# Shaping a minibinder against a ProQ/FinO domain protein

The target was a ProQ/FinO domain-containing protein from Enterobacterales. Its binding site was mostly helical and rich in charge, with basic R135, K153, K158, R162 and R163, acidic E169 and E170, and a few hydrophobic side chains, including F138 and I166 in the sequence below.

Target sequence: MAKMEKRLEDDEVAARKQRDKDYQNRRQERLKELGEKKISIRIDNDAYEKLADLCESLGHKRPVPGMHNLIESYSAALVYLLRIEKMQQLYQPQSKASKELYDLYKTVDHFKNDLGLSDSQIISSMKERKIRHPRAVFNGEDTYNWKETHIKKLLNKKLLLRRLSILDEEDK

The starting design was a 67-residue minibinder that laid helix 1 along the site, with helix 2 alongside.

Starting sequence: SFFKSLSEEEKRRVFVRMFRVFDDIQDFIEDKGDNSEFAKEFAAFFEDFQDAFGDGDFDEFMDELLA

The predicted pose of the binder on its target:
Amino acid sequence: MAKMEKRLEDDEVAARKQRDKDYQNRRQERLKELGEKKISIRIDNDAYEKLADLCESLGHKRPVPGMHNLIESYSAALVYLLRIEKMQQLYQPQSKASKELYDLYKTVDHFKNDLGLSDSQIISSMKERKIRHPRAVFNGEDTYNWKETHIKKLLNKKLLLRRLSILDEEDK
Amino acid sequence: SFFKSLSEEEKRRVFVRMFRVFDDIQDFIEDKGDNSEFAKEFAAFFEDFQDAFGDGDFDEFMDELLA
């Protein structure tokens, strides 16, 4: 009698411990995903206007001094700058063609990773603006029929860096 | 070998021209949606070609290719 009842209680305790462990694991993952830090900075008026321009160009509401501005706009701008600065540390395009290809990368990276546009939305936007696709820029052609493969290859950083270097070598 | 006699500038120009040819072939394969064994082998070759130049063993890669 007592041995059987104790064994059933031990099984319930083990089941609860497993559920608690699973809950704590999921909670820990959410906290890692929210790993945000708050900082305070001071910038001069010229830097502020450049930051406001950047926020607007990234698709956020332009911040206005003395008004309640969404901290997410400033955060998005800062993350964008850090991401682009890291890329520029790896390579600085020199030729007109490589600068154009790099500008396409910055635009598409922003559309996809900051604005969350789908590949089809990006394709439609680029076609409407009559912007040549990355392969056309690389090959010196005037073609505007963007495909999803153009986006995929443009965002492949290793391939992009190689193509930028090819364009700059050819410009010598 | 002939390739080892080239200057570093000449080797870069050879690499640039070969890259253009292989990149065009790769884009053509991808545009056709070709998933054949040849398409996979070519993609792996093109990756190796790019890495050979970047890692400083391009002379060895070219010697093996032309052998």

All the structures and binding outcomes here were computed, and none was measured. Each round made swaps in the working design, the best so far, and was judged against it. Throughout, residues numbered above 100 belong to the target and the rest to the binder.

## Along helix 1

Round 1 swapped R to Y at position 20 and D to H at position 24, and the result was predicted to bind far more weakly. R20 had packed against the target's F138, hydrogen-bonded to its backbone and to N139, and formed a salt bridge with E170. D24 had only grazed N139. The variant could not be placed reliably. Tyrosine lacks arginine's positive charge, a plausible cause, although the swaps were not separated.

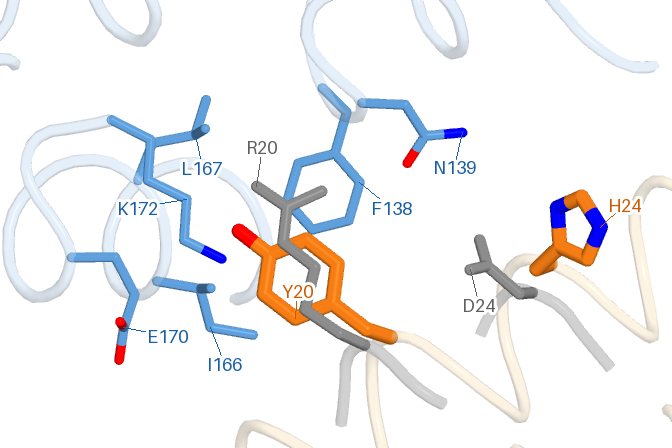
R to Y at position 20 and D to H at position 24 near target F138, N139 and E170, with old side chains gray, new ones orange and target residues blue. These views use one predicted model apiece and draw its polar contacts as dashes; the text goes by what most predictions agree on, which may be fewer bonds.

In round 2, V to H at position 16 and D to E at position 27 gave a poorer predicted binder. V16 had nestled against I166, E169 and E170, and histidine lost touch with E170. D27 had formed salt bridges with R135, K153 and R163. The longer glutamate kept only the bridge to K153, still leaned on R135, and added a hydrogen bond to H150. Nearby, D24 replaced D31 as a salt-bridge partner of R135. Either swap could have been responsible.

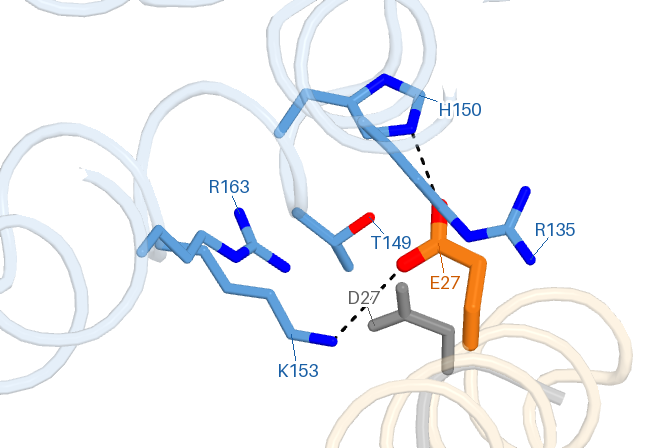
D to E at position 27, with target R135, H150, K153 and R163.

Round 3 tried R to K at position 20 alone, which the calculation strongly disfavored. Lysine still packed on F138 and paired with E170, but the hydrogen bonds to the F138 backbone and N139 disappeared. So positive charge was apparently not enough. Arginine's flat guanidinium group can donate hydrogen bonds in several directions across a broad edge, which lysine's compact amino group cannot reproduce.

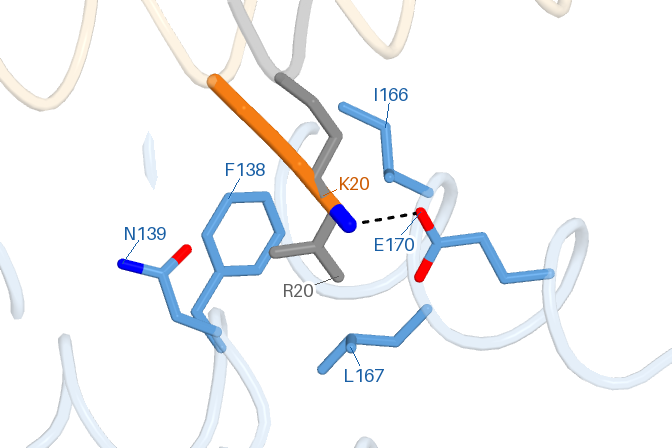
R to K at position 20, with target F138, N139 and E170.

Round 4 combined D to P at position 27 with E to F at position 30 and was predicted to bind much worse. Both acids had paired with the target's basic patch, E30 through K153, and no dependable complex emerged without them. Proline also lacks the backbone NH that a helix uses for hydrogen bonding, so it may have distorted helix 1.

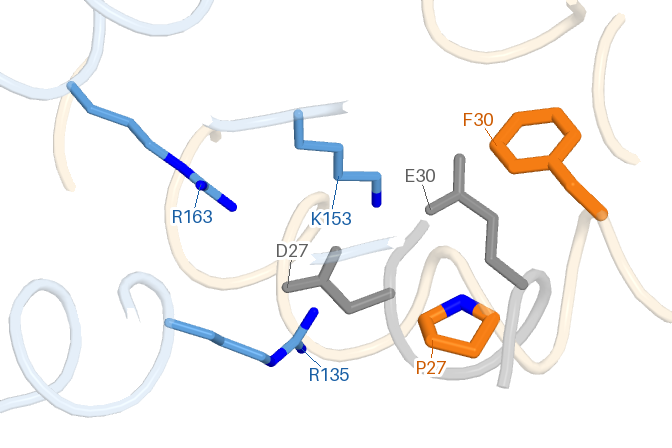
D to P at position 27 and E to F at position 30, with target R135, K153 and R163.

With D to S at position 24 and D to W at position 31, round 5 produced a far poorer predicted binder. D24 had hardly met the target, while D31 had formed a salt bridge with R135, something a bulky, neutral tryptophan cannot do. The variant's placement was too uncertain to show new contacts. After these rounds, the working design was still the starting sequence.

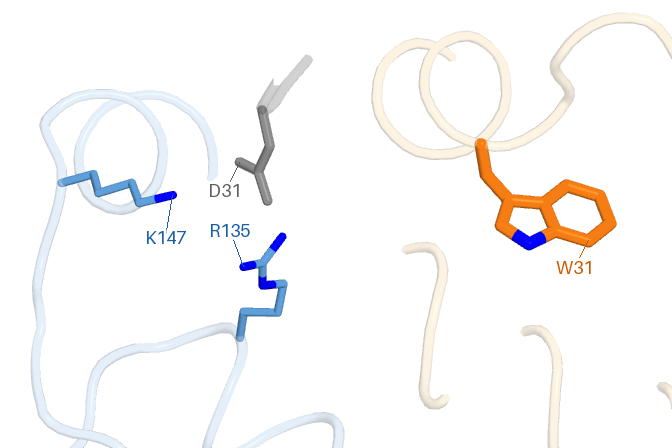
D to W at position 31, laid onto the earlier design's pose, with target R135 and K147.

## Helix 2 and the middle of helix 1

Round 6 swapped R to K at position 17 and F to W at position 53, and this design was predicted to bind more tightly. Neither residue at position 17 made a steady contact with the target, and tryptophan, like phenylalanine, merely brushed R162. The contacts did not explain the gain or say which swap supplied it. Both swaps entered the working design.

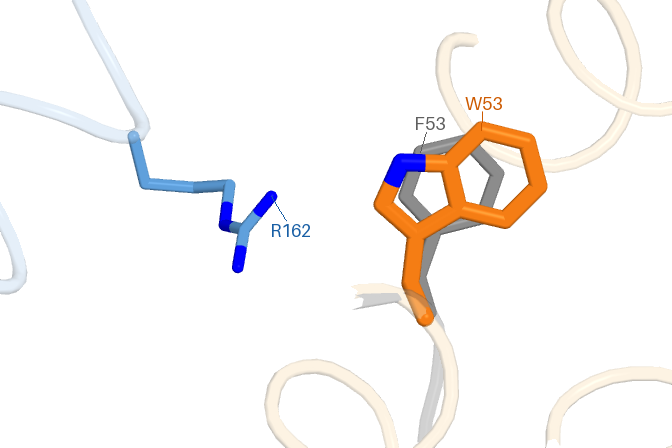
F to W at position 53, with target R162.

In round 7, R to I at position 12 and R to D at position 20 were heavily disfavored by the calculation. R12 had packed against E169 and formed a salt bridge with it, so both swaps removed a partner for the target's acidic patch. Aspartate would also bring negative charge toward E170. Repulsion was a reasonable guess, but there was no trustworthy structure to check it against.

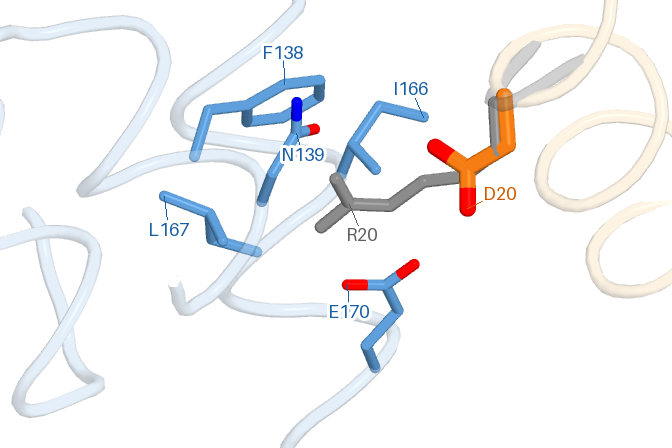
R to D at position 20, laid onto the earlier design's pose, with target F138, N139 and E170.

Round 8 brought D to W at position 23 and D to N at position 24, and the pair was predicted to bind far worse. N24 skimmed N139 much as D24 had. W23 packed broadly against F138, K153, L159 and R163, but the salt bridge from D23 to R163 was gone. F19 and D27 lost their contacts with R163 too. The large ring may have crowded out the partners of that arginine, and its extra packing evidently did not compensate.

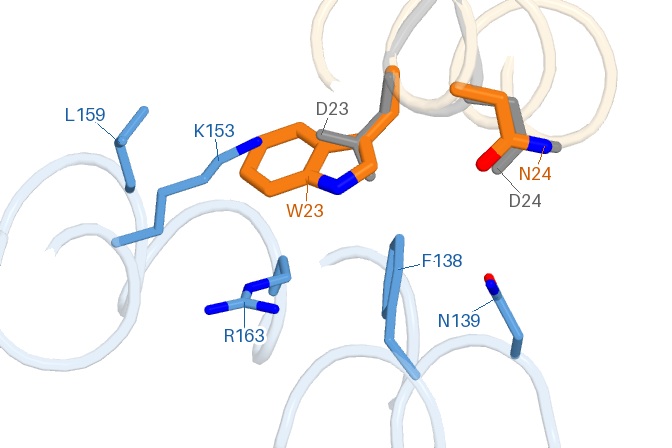
D to W at position 23 and D to N at position 24, with target F138, N139, K153, L159 and R163.

Round 9, with R to Q at position 20 and W to Y at position 53, yielded a much poorer predicted binder. Glutamine can hydrogen-bond, but it is shorter than arginine and cannot form a salt bridge with E170. Tyrosine put a smaller ring where W53 had lightly touched R162. The binding geometry was left unresolved, as was each swap's share of the loss.

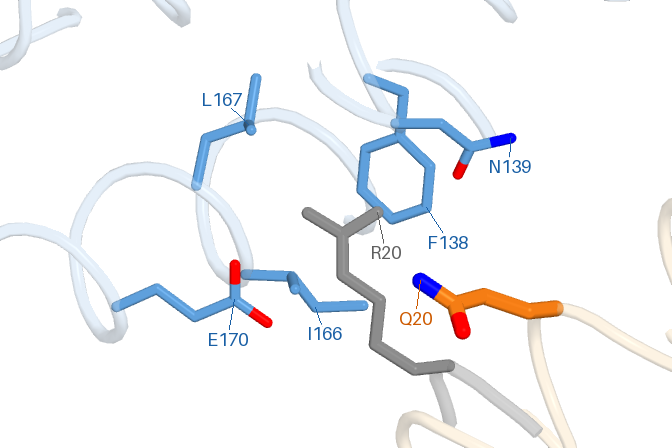
R to Q at position 20, with target F138, N139 and E170.

Round 10 swapped D to N at position 27 and F to Y at position 58, and the calculation favored it. Asparagine gave up aspartate's salt bridges, yet still packed on R135 and made a hydrogen bond to K153. Position 58, in helix 3, had no steady target contact before or after. Elsewhere, W53 settled against R162 and I166 as F15 lost contact with them, and F19 slipped off R163. That repacking may have helped, though neither swap could be credited alone. Both were carried forward.

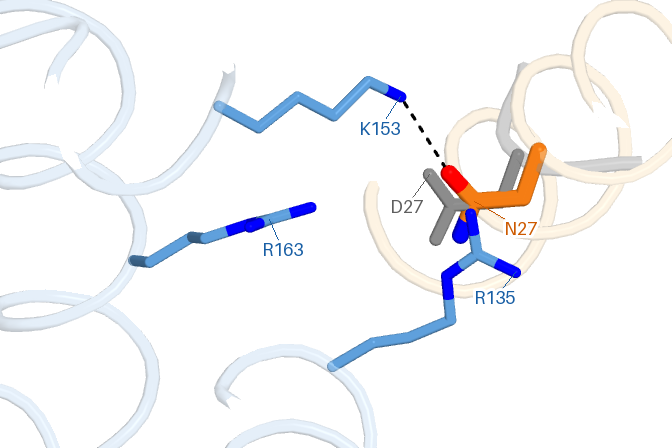
D to N at position 27, with target R135, K153 and R163.

## The face of helix 1 between R135 and E170

Round 11 made a single swap, D to S at position 31, and was predicted to bind much more weakly. The salt bridge to R135 vanished, and serine found no steady partner. D24 paired with R135 instead, without rescuing the design. Together with the tryptophan in round 5, this suggested that position 31 needed its negative charge.

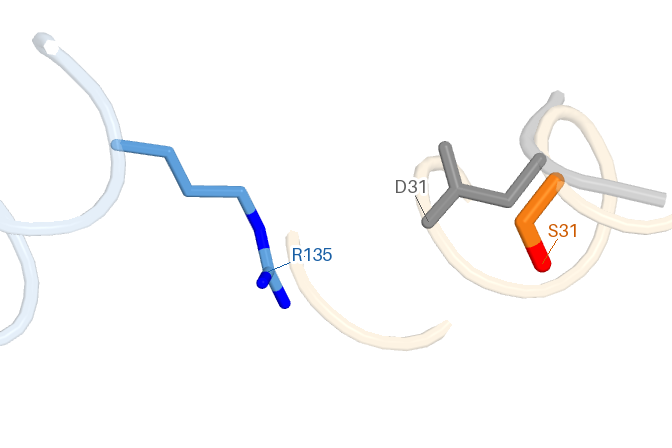
D to S at position 31, with target R135.

In round 12, R to D at position 20 and Q to M at position 50 made a far poorer predicted binder. Q50, in helix 2, had sat lightly against L159 and R162, whereas R20 had linked F138, N139 and E170. As in round 7, a design with aspartate at position 20 had no convincing bound arrangement, so little could be learned about methionine.

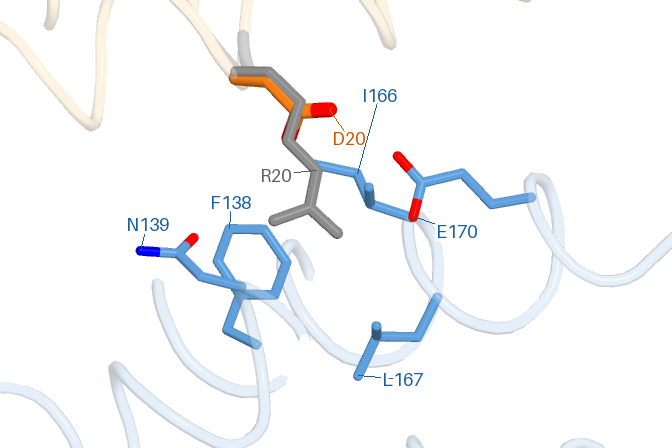
R to D at position 20, laid onto the earlier design's pose, with target F138, N139 and E170.

Round 13 tested D to S at position 24 by itself, and it was predicted to bind better. D24 had only just reached N139, and serine made no steady target contact. The gains lay elsewhere, with R12 packing on E169, F19 on R163 and E30 on K153. A small, neutral residue may have let the helix seat more closely. S24 joined the working design. The result also pointed to W31 as the likelier problem in round 5, although the background had since changed.

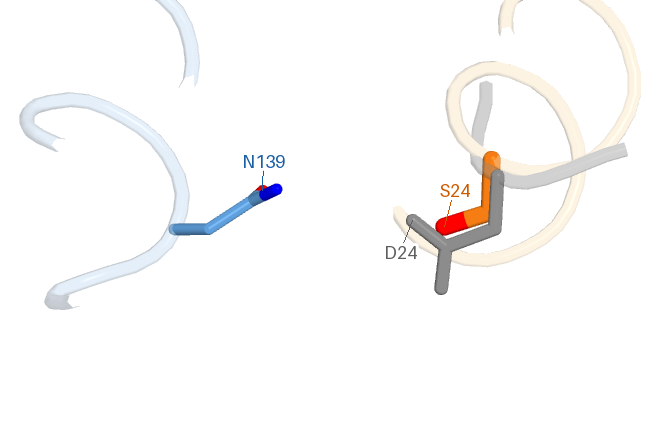
D to S at position 24, with target N139.

Round 14 isolated R to Q at position 20, and the design was predicted to bind far more weakly. Glutamine managed a hydrogen bond to E170 but lost the salt bridge and the contacts with F138 and N139. R12 and V16 also stopped packing on E169. Arginine therefore seemed to hold this stretch of helix in place through charge, reach and hydrogen bonding together.

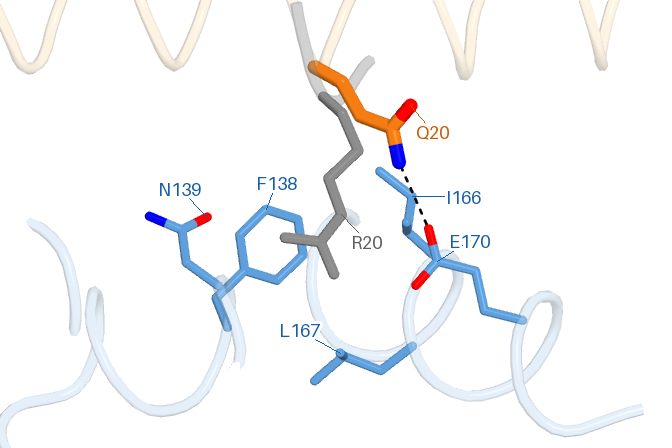
R to Q at position 20, with target F138, N139 and E170.

Round 15 paired D to E at position 23 with N to R at position 27, a combination the calculation sharply disfavored. D23 had bridged to R163, and N27 had lain against R135 and K153. Glutamate lengthened the acid, while arginine would add positive charge to an already basic patch. Either could have upset the fit, and the modelled complex was too doubtful to tell.

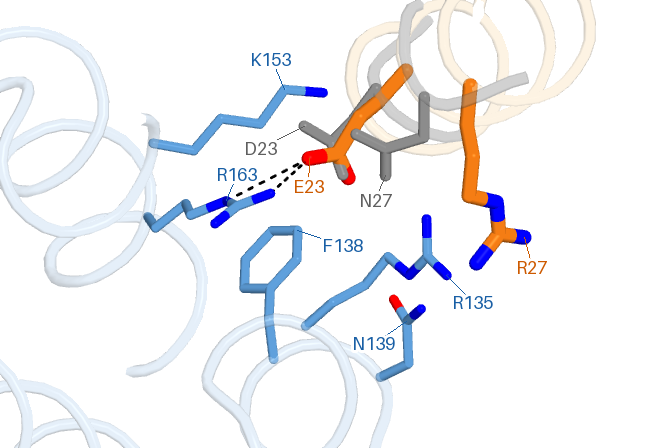
N to R at position 27 and D to E at position 23, with target R135, K153 and R163.

Round 16 swapped F to L at position 19 and E to Y at position 30, and was predicted to bind much worse. F19 had spread across F138, R162, R163 and I166, but leucine reached only I166. Y30 kept the packing on K153 and lost the salt bridge, while D31 picked up a bridge to that lysine. In helix 2, Q50 lost its backbone hydrogen bond to R162, and D51 its salt bridge to K158. Both the missing ring and the missing charge may have contributed.

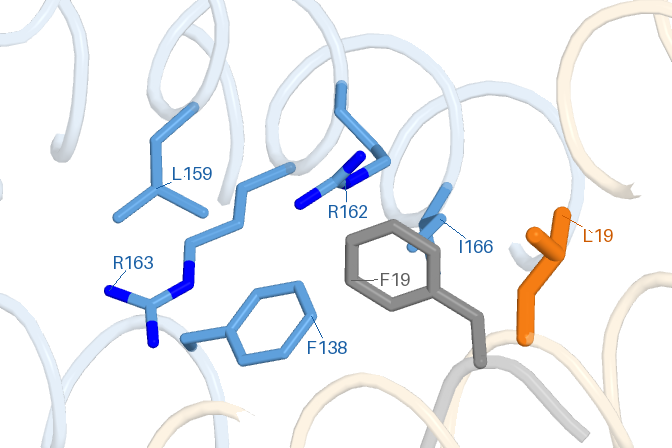
F to L at position 19, with target F138, R162, R163 and I166.

## The whole interface

The best design overall came from round 13 and carried K17, S24, N27, W53 and Y58. It was predicted to bind far more tightly than the start, with a confidently modelled interface. By then, W53 packed against R162, S165, I166 and E169 and hydrogen-bonded to S165.

Final sequence: SFFKSLSEEEKRRVFVKMFRVFDSIQNFIEDKGDNSEFAKEFAAFFEDFQDAWGDGDYDEFMDELLA

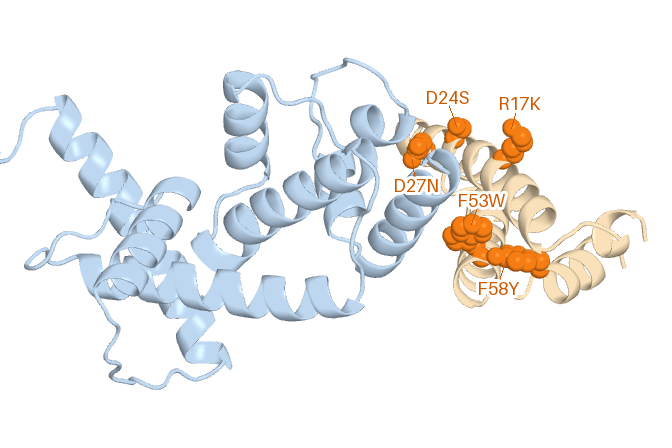
The final complex, with the target pale blue, the binder pale orange and side chains that differ from the start as orange spheres.

So what did this target want? Most clearly, the predictions favored arginine at binder position 20, joining the target's F138, N139 and E170, and aspartate at position 31, facing R135. Small, neutral serine was preferred to aspartate at position 24.

The other preferences were less certain because they came from paired swaps. The favored design had V16, aromatic F19 and W53 around the target's I166, and R12 opposite E169. It met the basic patch with acidic D23 and E30 and a short, polar N27. In helix 2, E47 and D51 paired with K158, though neither was varied.

The predictions argued against replacing R20, even with lysine, or removing the acid at position 31. More tentatively, they disfavored bulky rings in place of the interface acids, a smaller side chain at position 19, and proline or positive charge at position 27.